A Nanobody Against a TenpIN Family Toxin: Questions and Answers on Its Interface

What is the target? It is a TenpIN family toxin from Actinobacillus, the toxin half of a type III toxin-antitoxin system; the chain used here may be one domain of it.

Target sequence: MLVKILGCDFAIPLHSNIKKGFILGINQETGIKHGLDYLKAICITDKTKYIGDRYYLKERQEFNKINNAQKHIIQEFEKFVKKYIKAVQEQNENILRTNYRNTTLVYYHHLLGITTK

Where does the binder sit? On a surface built from three kinds of structure. Strands supply G21, F22, I23, L24, G25, I26, G31 and K33. Helices supply N68, A69, H72, E76, K79, F80, K83, T98 and N99. Loops add K19, K20, Q28, E29, Y38 and Y100. The site therefore offers greasy side chains, a scatter of lysines and a few polar groups.

What is the binder? It is a nanobody, a single antibody domain of 125 residues, numbered straight along the chain. Two of its loops, CDR2 and CDR3, make most of the contacts.

Starting design: QVQLQESGGGLVQAGGSLRLSCAASGGTVSKLSVGWFRQAPGKEREFVAASYSYNGDTYYADSVRGRFTISRDNAKNTVYLEMNSLKPEDTAVYYCAATDEDYGDFDEGHEYDFWGQGTQVTVSS

Predicted complex (target, then binder):
């Protein structure tokens, strides 16, 4: 899913076993969640490089869920990124190690306006 | 600012039913993701059930699936945990927790910003 927030274009990947994101389904036997993975979002500075790849939904009901929830996903993803920026600026290592573990957002500090100190 | 108050705990016989309430103030329950947790004496706090704010999707710990139901009453600004077919191993202090996020792993306690004080549920054999 392509989302523009904070002046940046993001591609939010569809993954299984997600920890932060928009949930499309939960396997009730295992508790494993799949959906749009906010932790693994990629900022696209060169849209031609990323737009050509296969990012599509397997099933029509998942497409309809995402399509119907676009405004909600944009608002929640922006909140997610803003909380990340705040945690970095405040050097809140507890939040960074738990809520943002292994996030790709670490690569985009310069695009998010974060001054590393 | 969001405050949560649990009620409805008590003593119940095995096989019985009980409904816990979590009344919210300082926030709107329809905009909150809500979870229930429990802690028995000498044990770690464990996940029970969660409800996402956007679409109300729910999921449950394996130990309670099919017996417990999480629900909301937006008019009363309250979340419920309906517990059926209760077992002695369900004995614990039950906690309501909430956050204004809709993107977290809500079986994890650190995802929640607001916590109630807890209510005791005791299931006798």
């Amino acid at each position: 899913m392509l989302v523009k927030i904070l002046g940046c274009d993001f591609a939010i990947p569809l993954h299984s076993n997600i920890k932060k994101g928009f949930i499309l389904g939960i396997n009730q036997e295992t508790g494993i969640k799949h959906g749009l993975d906010y932790l693994k979002a990629i900022c696209i500075t060169d849209k031609t490089k990323y737009i050509g790849d296969r990012y599509y939904l397997k099933e029509r009901q998942e497409f309809n869920k995402i399509n119907n929830a676009q405004k909600h996903i944009i608002q929640e993803f922006e909140k997610f990124v803003k909380k990340y920026i705040k945690a970095v600026q405040e050097q809140n290592e507890n939040i960074l190690r738990t809520n943002y573990r292994n996030t790709t957002l670490v690569y985009y500090h310069h695009l998010l306006g974060i001054t590393t100190k | 600012q969001v405050q949560l108050q649990e009620s409805g705990g008590g003593l119940v016989q095995a096989g019985g039913s009980l409904r816990l309430s979590c009344a919210a103030s300082g926030g709107t329950v329809s905009k909150l993701s809500v979870g229930w947790f429990r802690q028995a004496p000498g044990k770690e706090r464990e996940f029970v059930a969660a409800s996402y704010s956007y679409n109300g999707d729910t999921y449950y710990a394996d130990s309670v699936r099919g017996r417990f139901t999480i629900s909301r009453d937006n008019a009363k600004n309250t979340v419920y945990l309906e517990m059926n077919s209760l077992k002695p191993e369900d004995t614990a202090v039950y906690y309501c927790a909430a956050t204004d996020e809709d993107y977290g792993d809500f079986d994890e306690g650190h995802e929640y910003d607001f916590w109630g004080q807890g209510t005791q549920v005791t299931v006798s054999s």

How does the starting design hold on? In CDR2, Y52 lies against I23, Y54 against F22, A69 and H72, and Y59 against I26 and K33. In CDR3, Y103 nestles among G21, Y38, E76, K79 and F80, D102 meets H72 and E76, and several acids face lysines.

How far can the answers be trusted? Every structure and every binding effect here comes from computation; nothing was measured in a laboratory. Each variant below is compared with the running best, which at first is the starting design.

1. Rate Y to M at position 103 with D to W at position 105: helps, hurts, or neutral? Hurts, and by a large margin in the prediction. Both residues are in CDR3. Y103 fills a pocket lined by G21, Y38, E76, K79 and F80, while D105 pairs its negative charge with K19 and K33. The model cannot place either replacement dependably, so their new contacts are unknown. A likely factor is that tryptophan has no charge to offer those lysines, but the two changes are not separated. The running best stays the starting design.

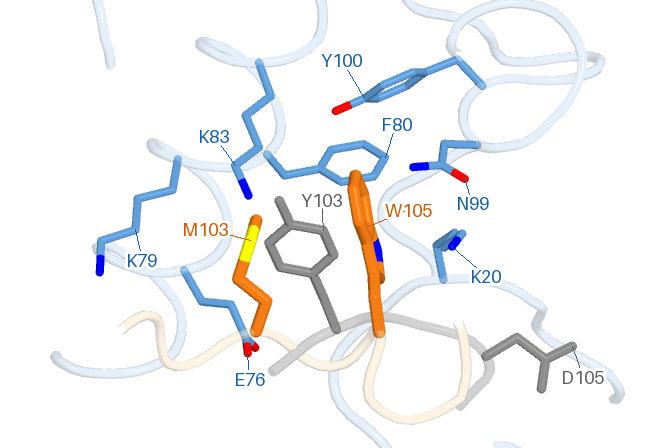
Y to M at position 103 and D to W at position 105, with the old side chains in gray, the new ones in orange and target residues including K20, E76, K79 and F80 in blue. In every panel, a dashed line is a polar contact in that particular model; a bond that most other predictions lack is treated as absent in the text.

2. Up, down, or flat: predicted binding after D to L at position 57? Up, plainly. D57, in CDR2, has no steady contact with the target. L57 rests on I23 and I26, and nearby N55 gains a side-chain hydrogen bond to the backbone of I23. E101 loses its packing on K83 but keeps the charge pairing. The probable reason is that a greasy side chain suits two isoleucines better than a charged one does. This variant becomes the running best, so L57 is carried forward.

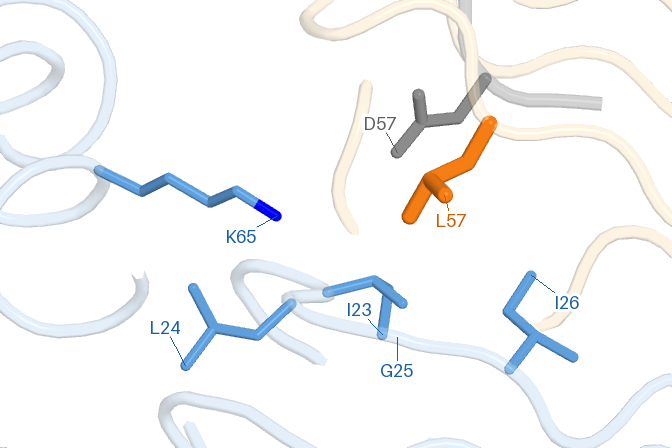
D to L at position 57, drawn with target residues I23, L24, G25, I26 and K65.

3. Do N to Y at position 55, T to L at 58, E to Y at 101 and E to W at 111 make this a weaker binder of the target? Yes, weaker by prediction. In CDR2, Y55 keeps the bond to I23's backbone and adds contact with F22, but T58 loses its backbone hydrogen bond to Q28, and L57 lets go of I23 and I26. In CDR3, Y101 and W111 touch K83 and K20 without the salt bridges that E101 and E111 made there. Losing two negative charges opposite lysines may contribute, though four changes came together. The running best is unchanged.

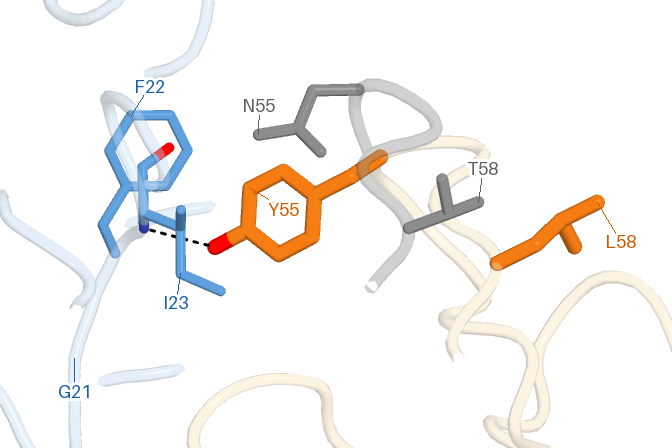
N to Y at position 55 and T to L at position 58, drawn with target residues G21, F22 and I23.

4. Rate Y to H at position 52, Y to G at 54, N to R at 55 and L to R at 57: helps, hurts, or neutral? Hurts, with a large predicted loss. All four are in CDR2, where the running best sets Y52 and L57 against I23, Y54 against F22, A69 and H72, and N55 in a bond to I23's backbone. No dependable placement emerges for the variant. One plausible inference is that glycine and two arginines give the greasy strand too little to hold, but no single change can be blamed. The running best stays.

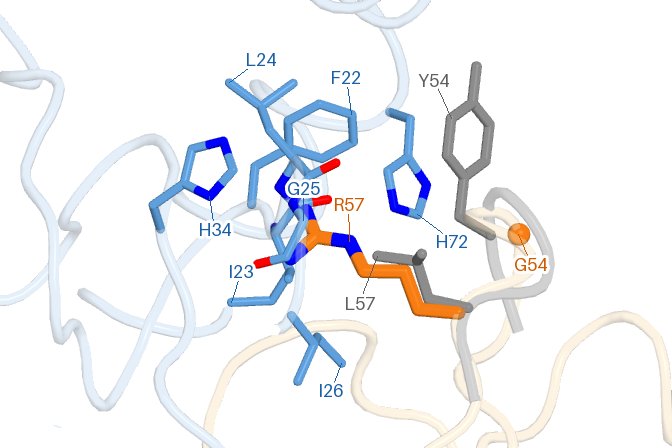
L to R at position 57 and Y to G at position 54, with the variant laid onto the earlier design's pose beside F22, I23, I26 and H72.

5. Up, down, or flat: predicted binding after N to V at position 55 with G to Q at position 104? Down, and far down. V55 in CDR2 touches F22 but gives up N55's hydrogen bond to the backbone of I23, which valine's nonpolar side chain cannot form. Q104 in CDR3 makes only glancing contact with K19, K20 and K33, much as G104 did with the first two. Elsewhere, D102 loses H72 and D105 loses its backbone bond to K19. Which change matters more is unclear. The running best remains.

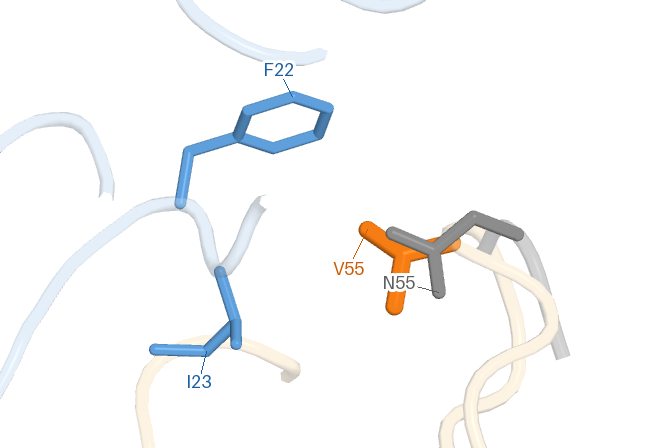
N to V at position 55, drawn with target residues F22 and I23.

6. Does Y to L at position 59 make this binder a weaker binder of the target? No, predicted binding is about the same. Y59, in CDR2, lies against I26 and K33; L59 keeps I26 and drops K33. Both side chains are large enough and greasy enough to cover an isoleucine, which may be why little changes. With no gain to show, the variant is set aside and Y59 stays in the running best.

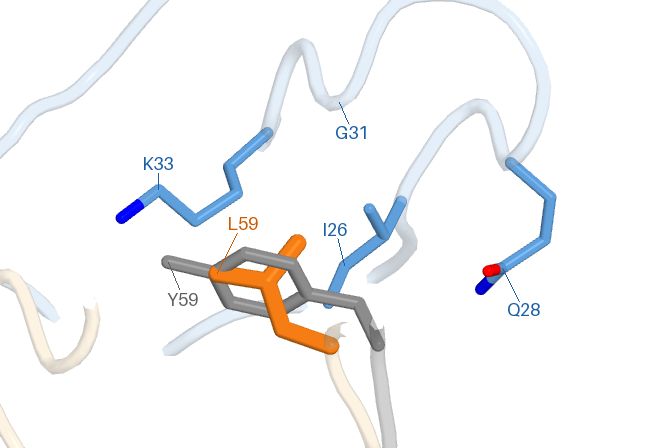
Y to L at position 59, drawn with target residues I26, Q28, G31 and K33.

7. Rate Y to S at position 103: helps, hurts, or neutral? Hurts, plainly, in the prediction. This CDR3 change stands alone, so the effect belongs to it. S103 keeps the backbone-to-backbone hydrogen bond with G21 and still touches G21 and Y38, but loses E76, K79 and F80. Serine is probably too small to fill the space the tyrosine ring occupies. New contacts by Y52, Y59 and E101 do not make up the difference. Y103 stays in the running best.

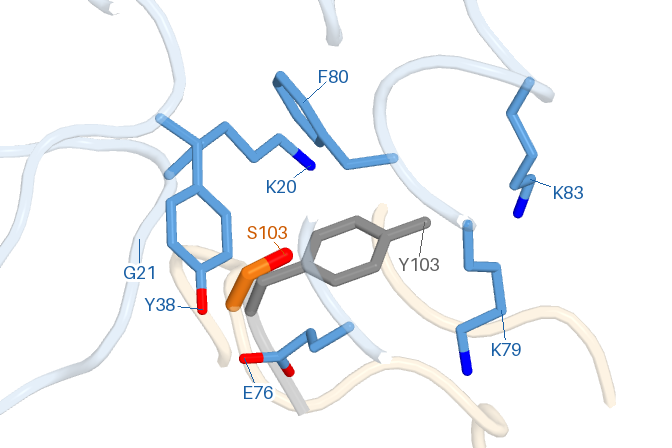
Y to S at position 103, drawn with target residues including G21, Y38, E76, K79 and F80.

8. Up, down, or flat: predicted binding after E to R at position 101 with H to Y at position 110? Up, plainly. Both are in CDR3. H110 has a hydrogen bond to N99; Y110 instead packs on T98 and N99 and bonds through its side chain to T98's backbone. R101 replaces a salt bridge to K83 with a like charge nearby, which looks unfavorable. The larger aromatic ring at 110 may outweigh that, but the pair was not split. Both changes are carried into the running best.

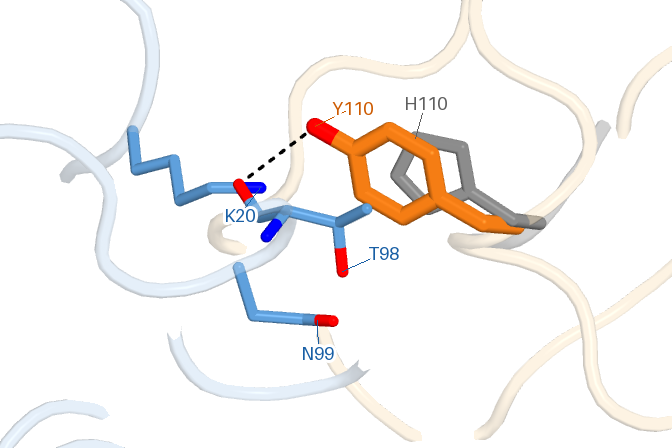
H to Y at position 110, drawn with target residues K20, T98 and N99.

9. Does Y to W at position 52 make this binder a weaker binder of the target? Yes, plainly weaker by prediction. W52, in CDR2, reaches I23, I26 and K33, where Y52 touches only I23, so the local contacts look richer. Elsewhere, R65 stops packing on Q28 and Y110 loses its bond to T98's backbone. The bulkier ring may disturb its surroundings, but the contacts do not settle the matter. Y52 stays in the running best.

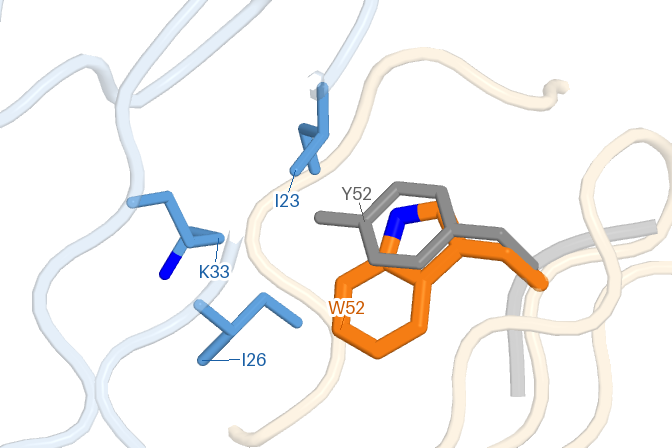
Y to W at position 52, drawn with target residues I23, I26 and K33.

10. Rate D to H at position 102, Y to Q at 103, G to W at 104 and Y to Q at 110: helps, hurts, or neutral? Hurts, with a large predicted loss. All are in CDR3. D102 bonds to H72 and E76, Y103 fills its pocket, and Y110 covers T98 and N99; the variant has no dependable placement to set beside these. Two aromatic rings are lost at once, a reasonable suspect, though the four changes cannot be told apart. The running best is unchanged.

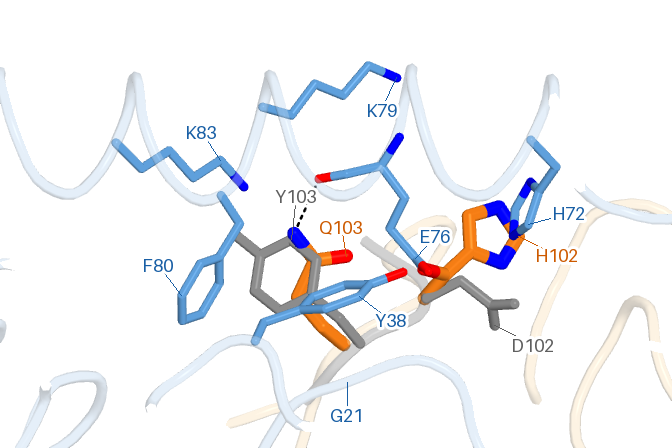
Y to Q at position 103 and D to H at position 102, drawn with target residues including G21, Y38, H72, E76 and F80.

11. Up, down, or flat: predicted binding after D to N at position 102, D to Q at 105, F to T at 106 and E to S at 111? Down, and far down. In CDR3 of the running best, D102 meets H72 and E76, D105 pairs with K33, E111 pairs with K20, and F106 only grazes K33. The variant's own contacts cannot be read with confidence. It removes three negative charges, two of them paired with lysines, which probably costs attraction. How the loss divides is unknown, and the running best stays.

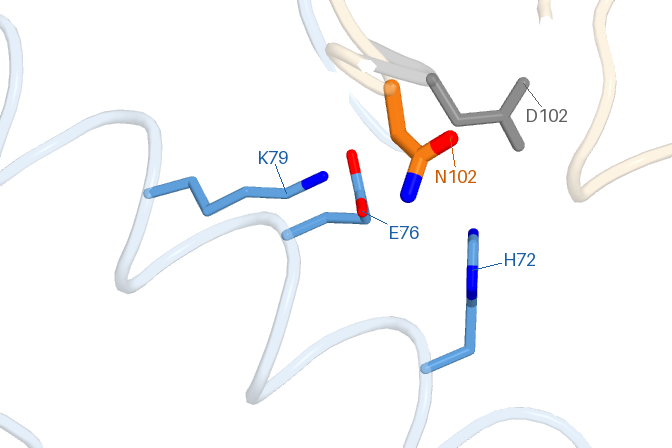
D to N at position 102, with the variant laid onto the earlier design's pose beside H72, E76 and K79.

12. Do Y to S at position 59 and Y to T at position 103 make this a weaker binder of the target? Yes, much weaker by prediction. Y59 in CDR2 covers I26, and Y103 in CDR3 fills the space between G21, Y38, E76, K79 and F80. Neither replacement is placed dependably. Both are small and polar, so they probably cover less of the surface; serine alone at 103 was also predicted to hurt. The share due to position 59 is not isolated. The running best keeps both tyrosines.

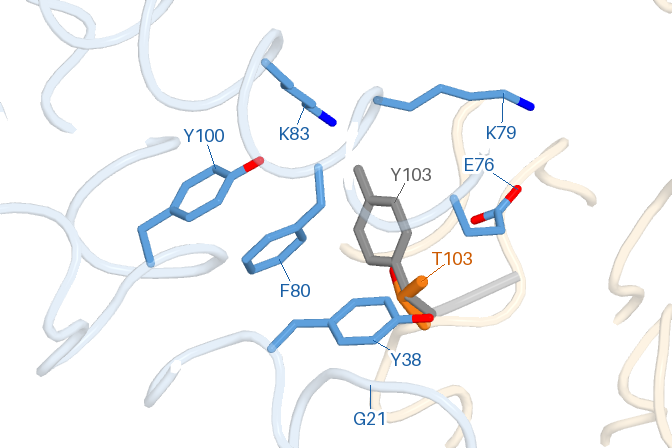
Y to T at position 103, drawn with target residues including G21, Y38, E76, K79 and F80.

13. Rate Y to L at position 52: helps, hurts, or neutral? Hurts, and by a large margin in the prediction. L52 still lies against I23, just as Y52 does in this part of CDR2. The differences appear elsewhere: N55 loses its hydrogen bond to I23's backbone and Y103 loses its backbone bond with G21, while D105 regains one with K19. Leucine lacks tyrosine's aromatic ring and polar group, which may matter here, but the direct contact alone does not explain so large a drop. Y52 stays.

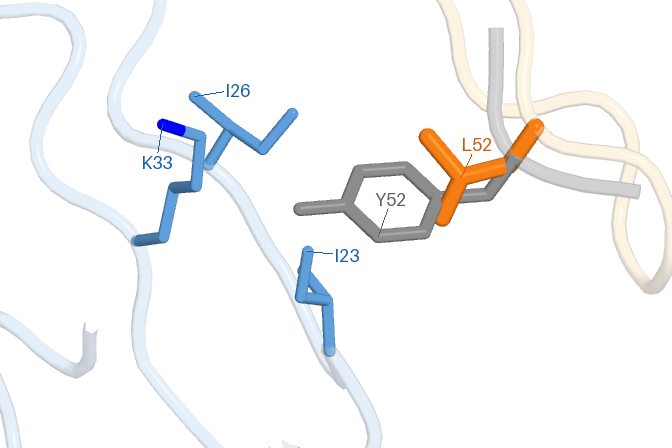
Y to L at position 52, drawn with target residues I23, I26 and K33.

14. Up, down, or flat: predicted binding after F to L at position 106 with Y to K at position 110? Down, plainly. Both are in CDR3. F106 barely reaches K33, and L106 reaches nothing steadily. Y110 packs on T98 and N99 and bonds to T98's backbone, whereas K110 only brushes T98. Lysine has no aromatic ring to lay over that patch, a likely part of the loss, although the two changes came together. The running best stays as it is.

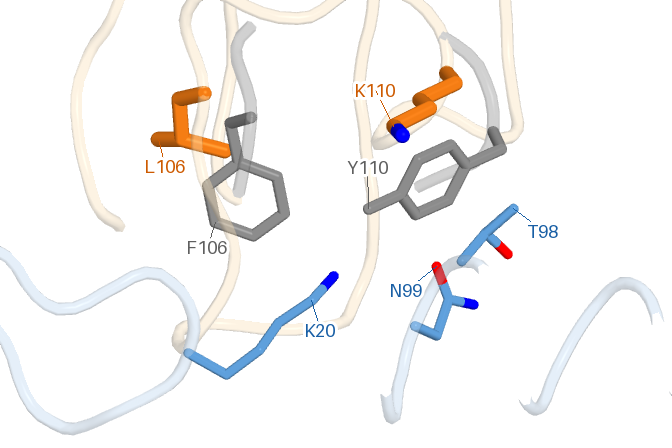
Y to K at position 110 and F to L at position 106, drawn with target residues K20, T98 and N99.

15. Do Y to F at position 54, L to E at 57, Y to F at 59 and Y to G at 110 make this a weaker binder of the target? Yes, much weaker by prediction. In CDR2, F54 and F59 keep the contacts of the tyrosines they replace, but E57 loses I23 and only grazes I26 and K65. In CDR3, G110 loses its hold on T98 and N99, and Y103 loses its backbone bond with G21. A charged residue beside isoleucines is a likely burden, yet the blame remains shared. The running best is kept.

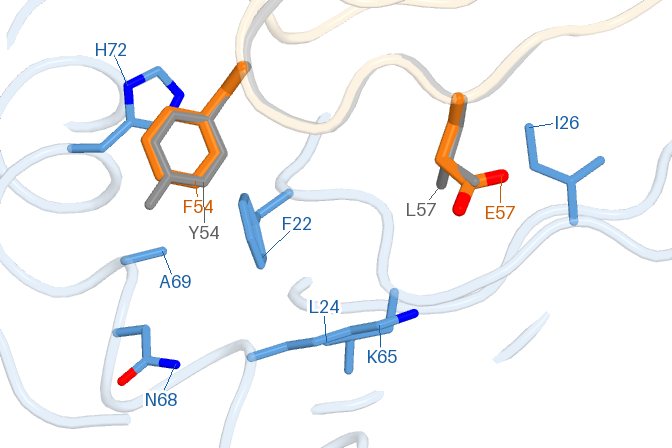
Y to F at position 54 and L to E at position 57, drawn with target residues including F22, I26, K65, A69 and H72.

16. Rate Y to R at position 52, N to Y at 55, L to W at 57 and T to S at 58: helps, hurts, or neutral? Hurts, with a large predicted loss. These CDR2 positions hold the strand in the running best: Y52 and L57 on I23, N55 on its backbone, and T58 through a backbone hydrogen bond to Q28. The variant yields no dependable placement. Arginine's charge probably sits poorly against I23, but the result belongs to all four changes. The running best stays.

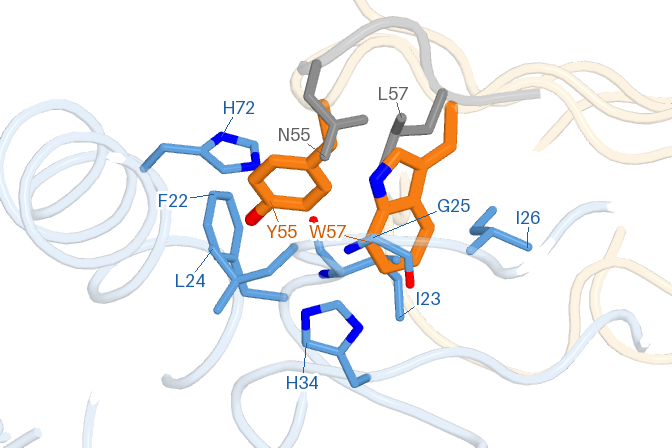
L to W at position 57 and N to Y at position 55, with the variant laid onto the earlier design's pose beside F22, I23, I26 and H72.

17. Up, down, or flat: predicted binding after T to S at position 99, D to E at 100, F to L at 106 and D to E at 107? Up, plainly. All are in CDR3. S99, like T99, has no steady contact, and E100 keeps D100's backbone hydrogen bond to K79. L106 gives up a faint touch on K33. E107 forms a salt bridge with K33 that D107 does not, and Y110 gains a hydrogen bond to K20. Glutamate's longer side chain may help it reach that lysine, though the credit is shared. All four changes enter the running best.

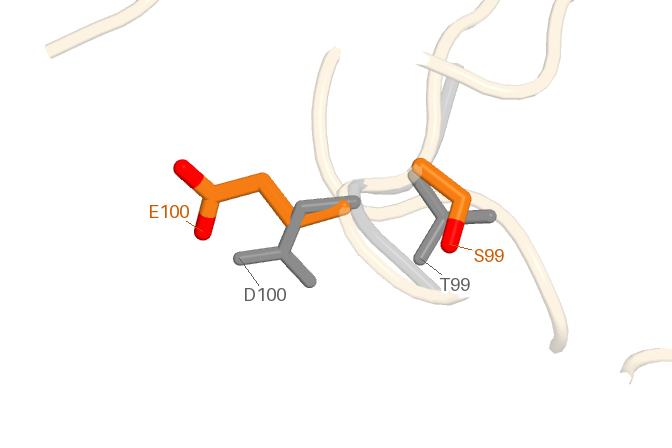
D to E at position 100 and T to S at position 99, with no target residue close enough to be drawn.

18. Do Y to V at position 52, Y to R at 103, G to S at 104 and D to E at 105 make this a weaker binder of the target? Yes, much weaker by prediction. V52 in CDR2 still touches I23. In CDR3, S104 gains several contacts around K19 and G21, and E105 moves its salt bridge from K33 to K20. But R103 only grazes its neighbors, among them K19 and K20, and abandons the pocket Y103 filled. A positive charge near lysines is a probable handicap, though not an isolated one. The running best stands.

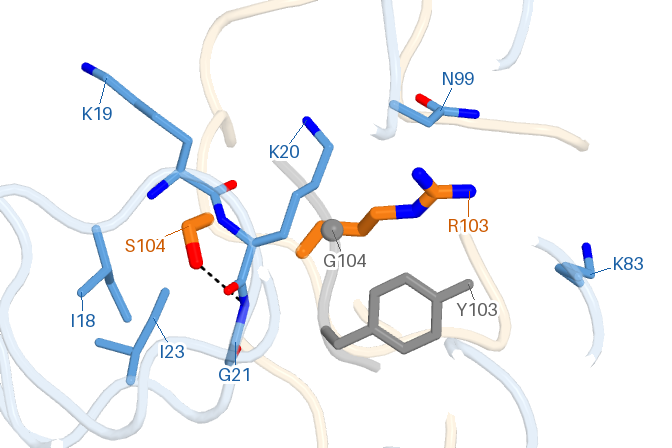
Y to R at position 103 and G to S at position 104, drawn with target residues including K19, K20, G21, I23 and N99.

Which design is the overall best? The one formed by the variant with S99, E100, L106 and E107, which also carries L57, R101 and Y110. Its predicted binding is far better than that of the starting design.

Final design: QVQLQESGGGLVQAGGSLRLSCAASGGTVSKLSVGWFRQAPGKEREFVAASYSYNGLTYYADSVRGRFTISRDNAKNTVYLEMNSLKPEDTAVYYCAASERDYGDLEEGYEYDFWGQGTQVTVSS

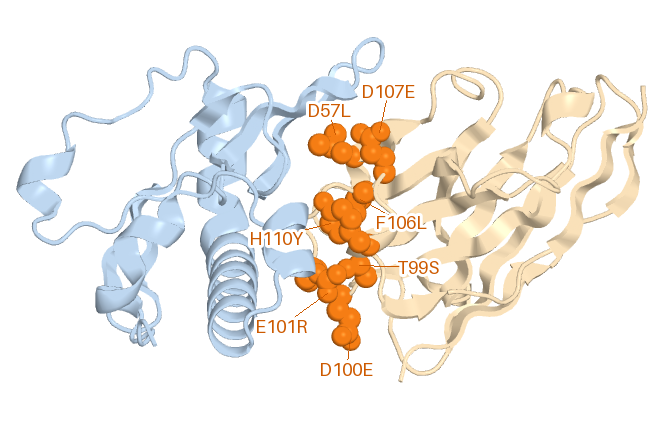
The whole final complex, with the target in pale blue, the binder in pale orange and the side chains that differ from the starting design as orange spheres.

What does this target want from a binder? At the strand, the predictions favor a CDR2 with tyrosine at 52 and a greasy residue at 57. Tryptophan and leucine at 52 each hurt when tried alone, and L57 helped alone, while arginine, glutamate and tryptophan at 57 appeared only in losing groups. N55 is worth keeping for its bond to I23's backbone, though its replacements were never tested alone. Position 59 tolerates leucine. Y54 covers F22, A69 and H72, but its own importance is unresolved.

What about CDR3? Y103 is the clearest anchor: serine alone hurt there, and every other replacement sat in a losing group. The predictions also favor an aromatic residue at 110, over T98 and N99, and acids at 105, 107 and 111, facing K33 and K20. D102, which meets H72 and E76, looks worth keeping too. The evidence for these positions comes from combined changes, so it is weaker.

What should be avoided? Small or charged residues in the Y103 pocket, charge against I23 and I26, and the loss of acids that face lysines. R101 is a caution against applying that last rule everywhere, since it sits near K83 in the best design, its own effect unknown. Extra contacts are no guarantee either, as tryptophan at 52 shows.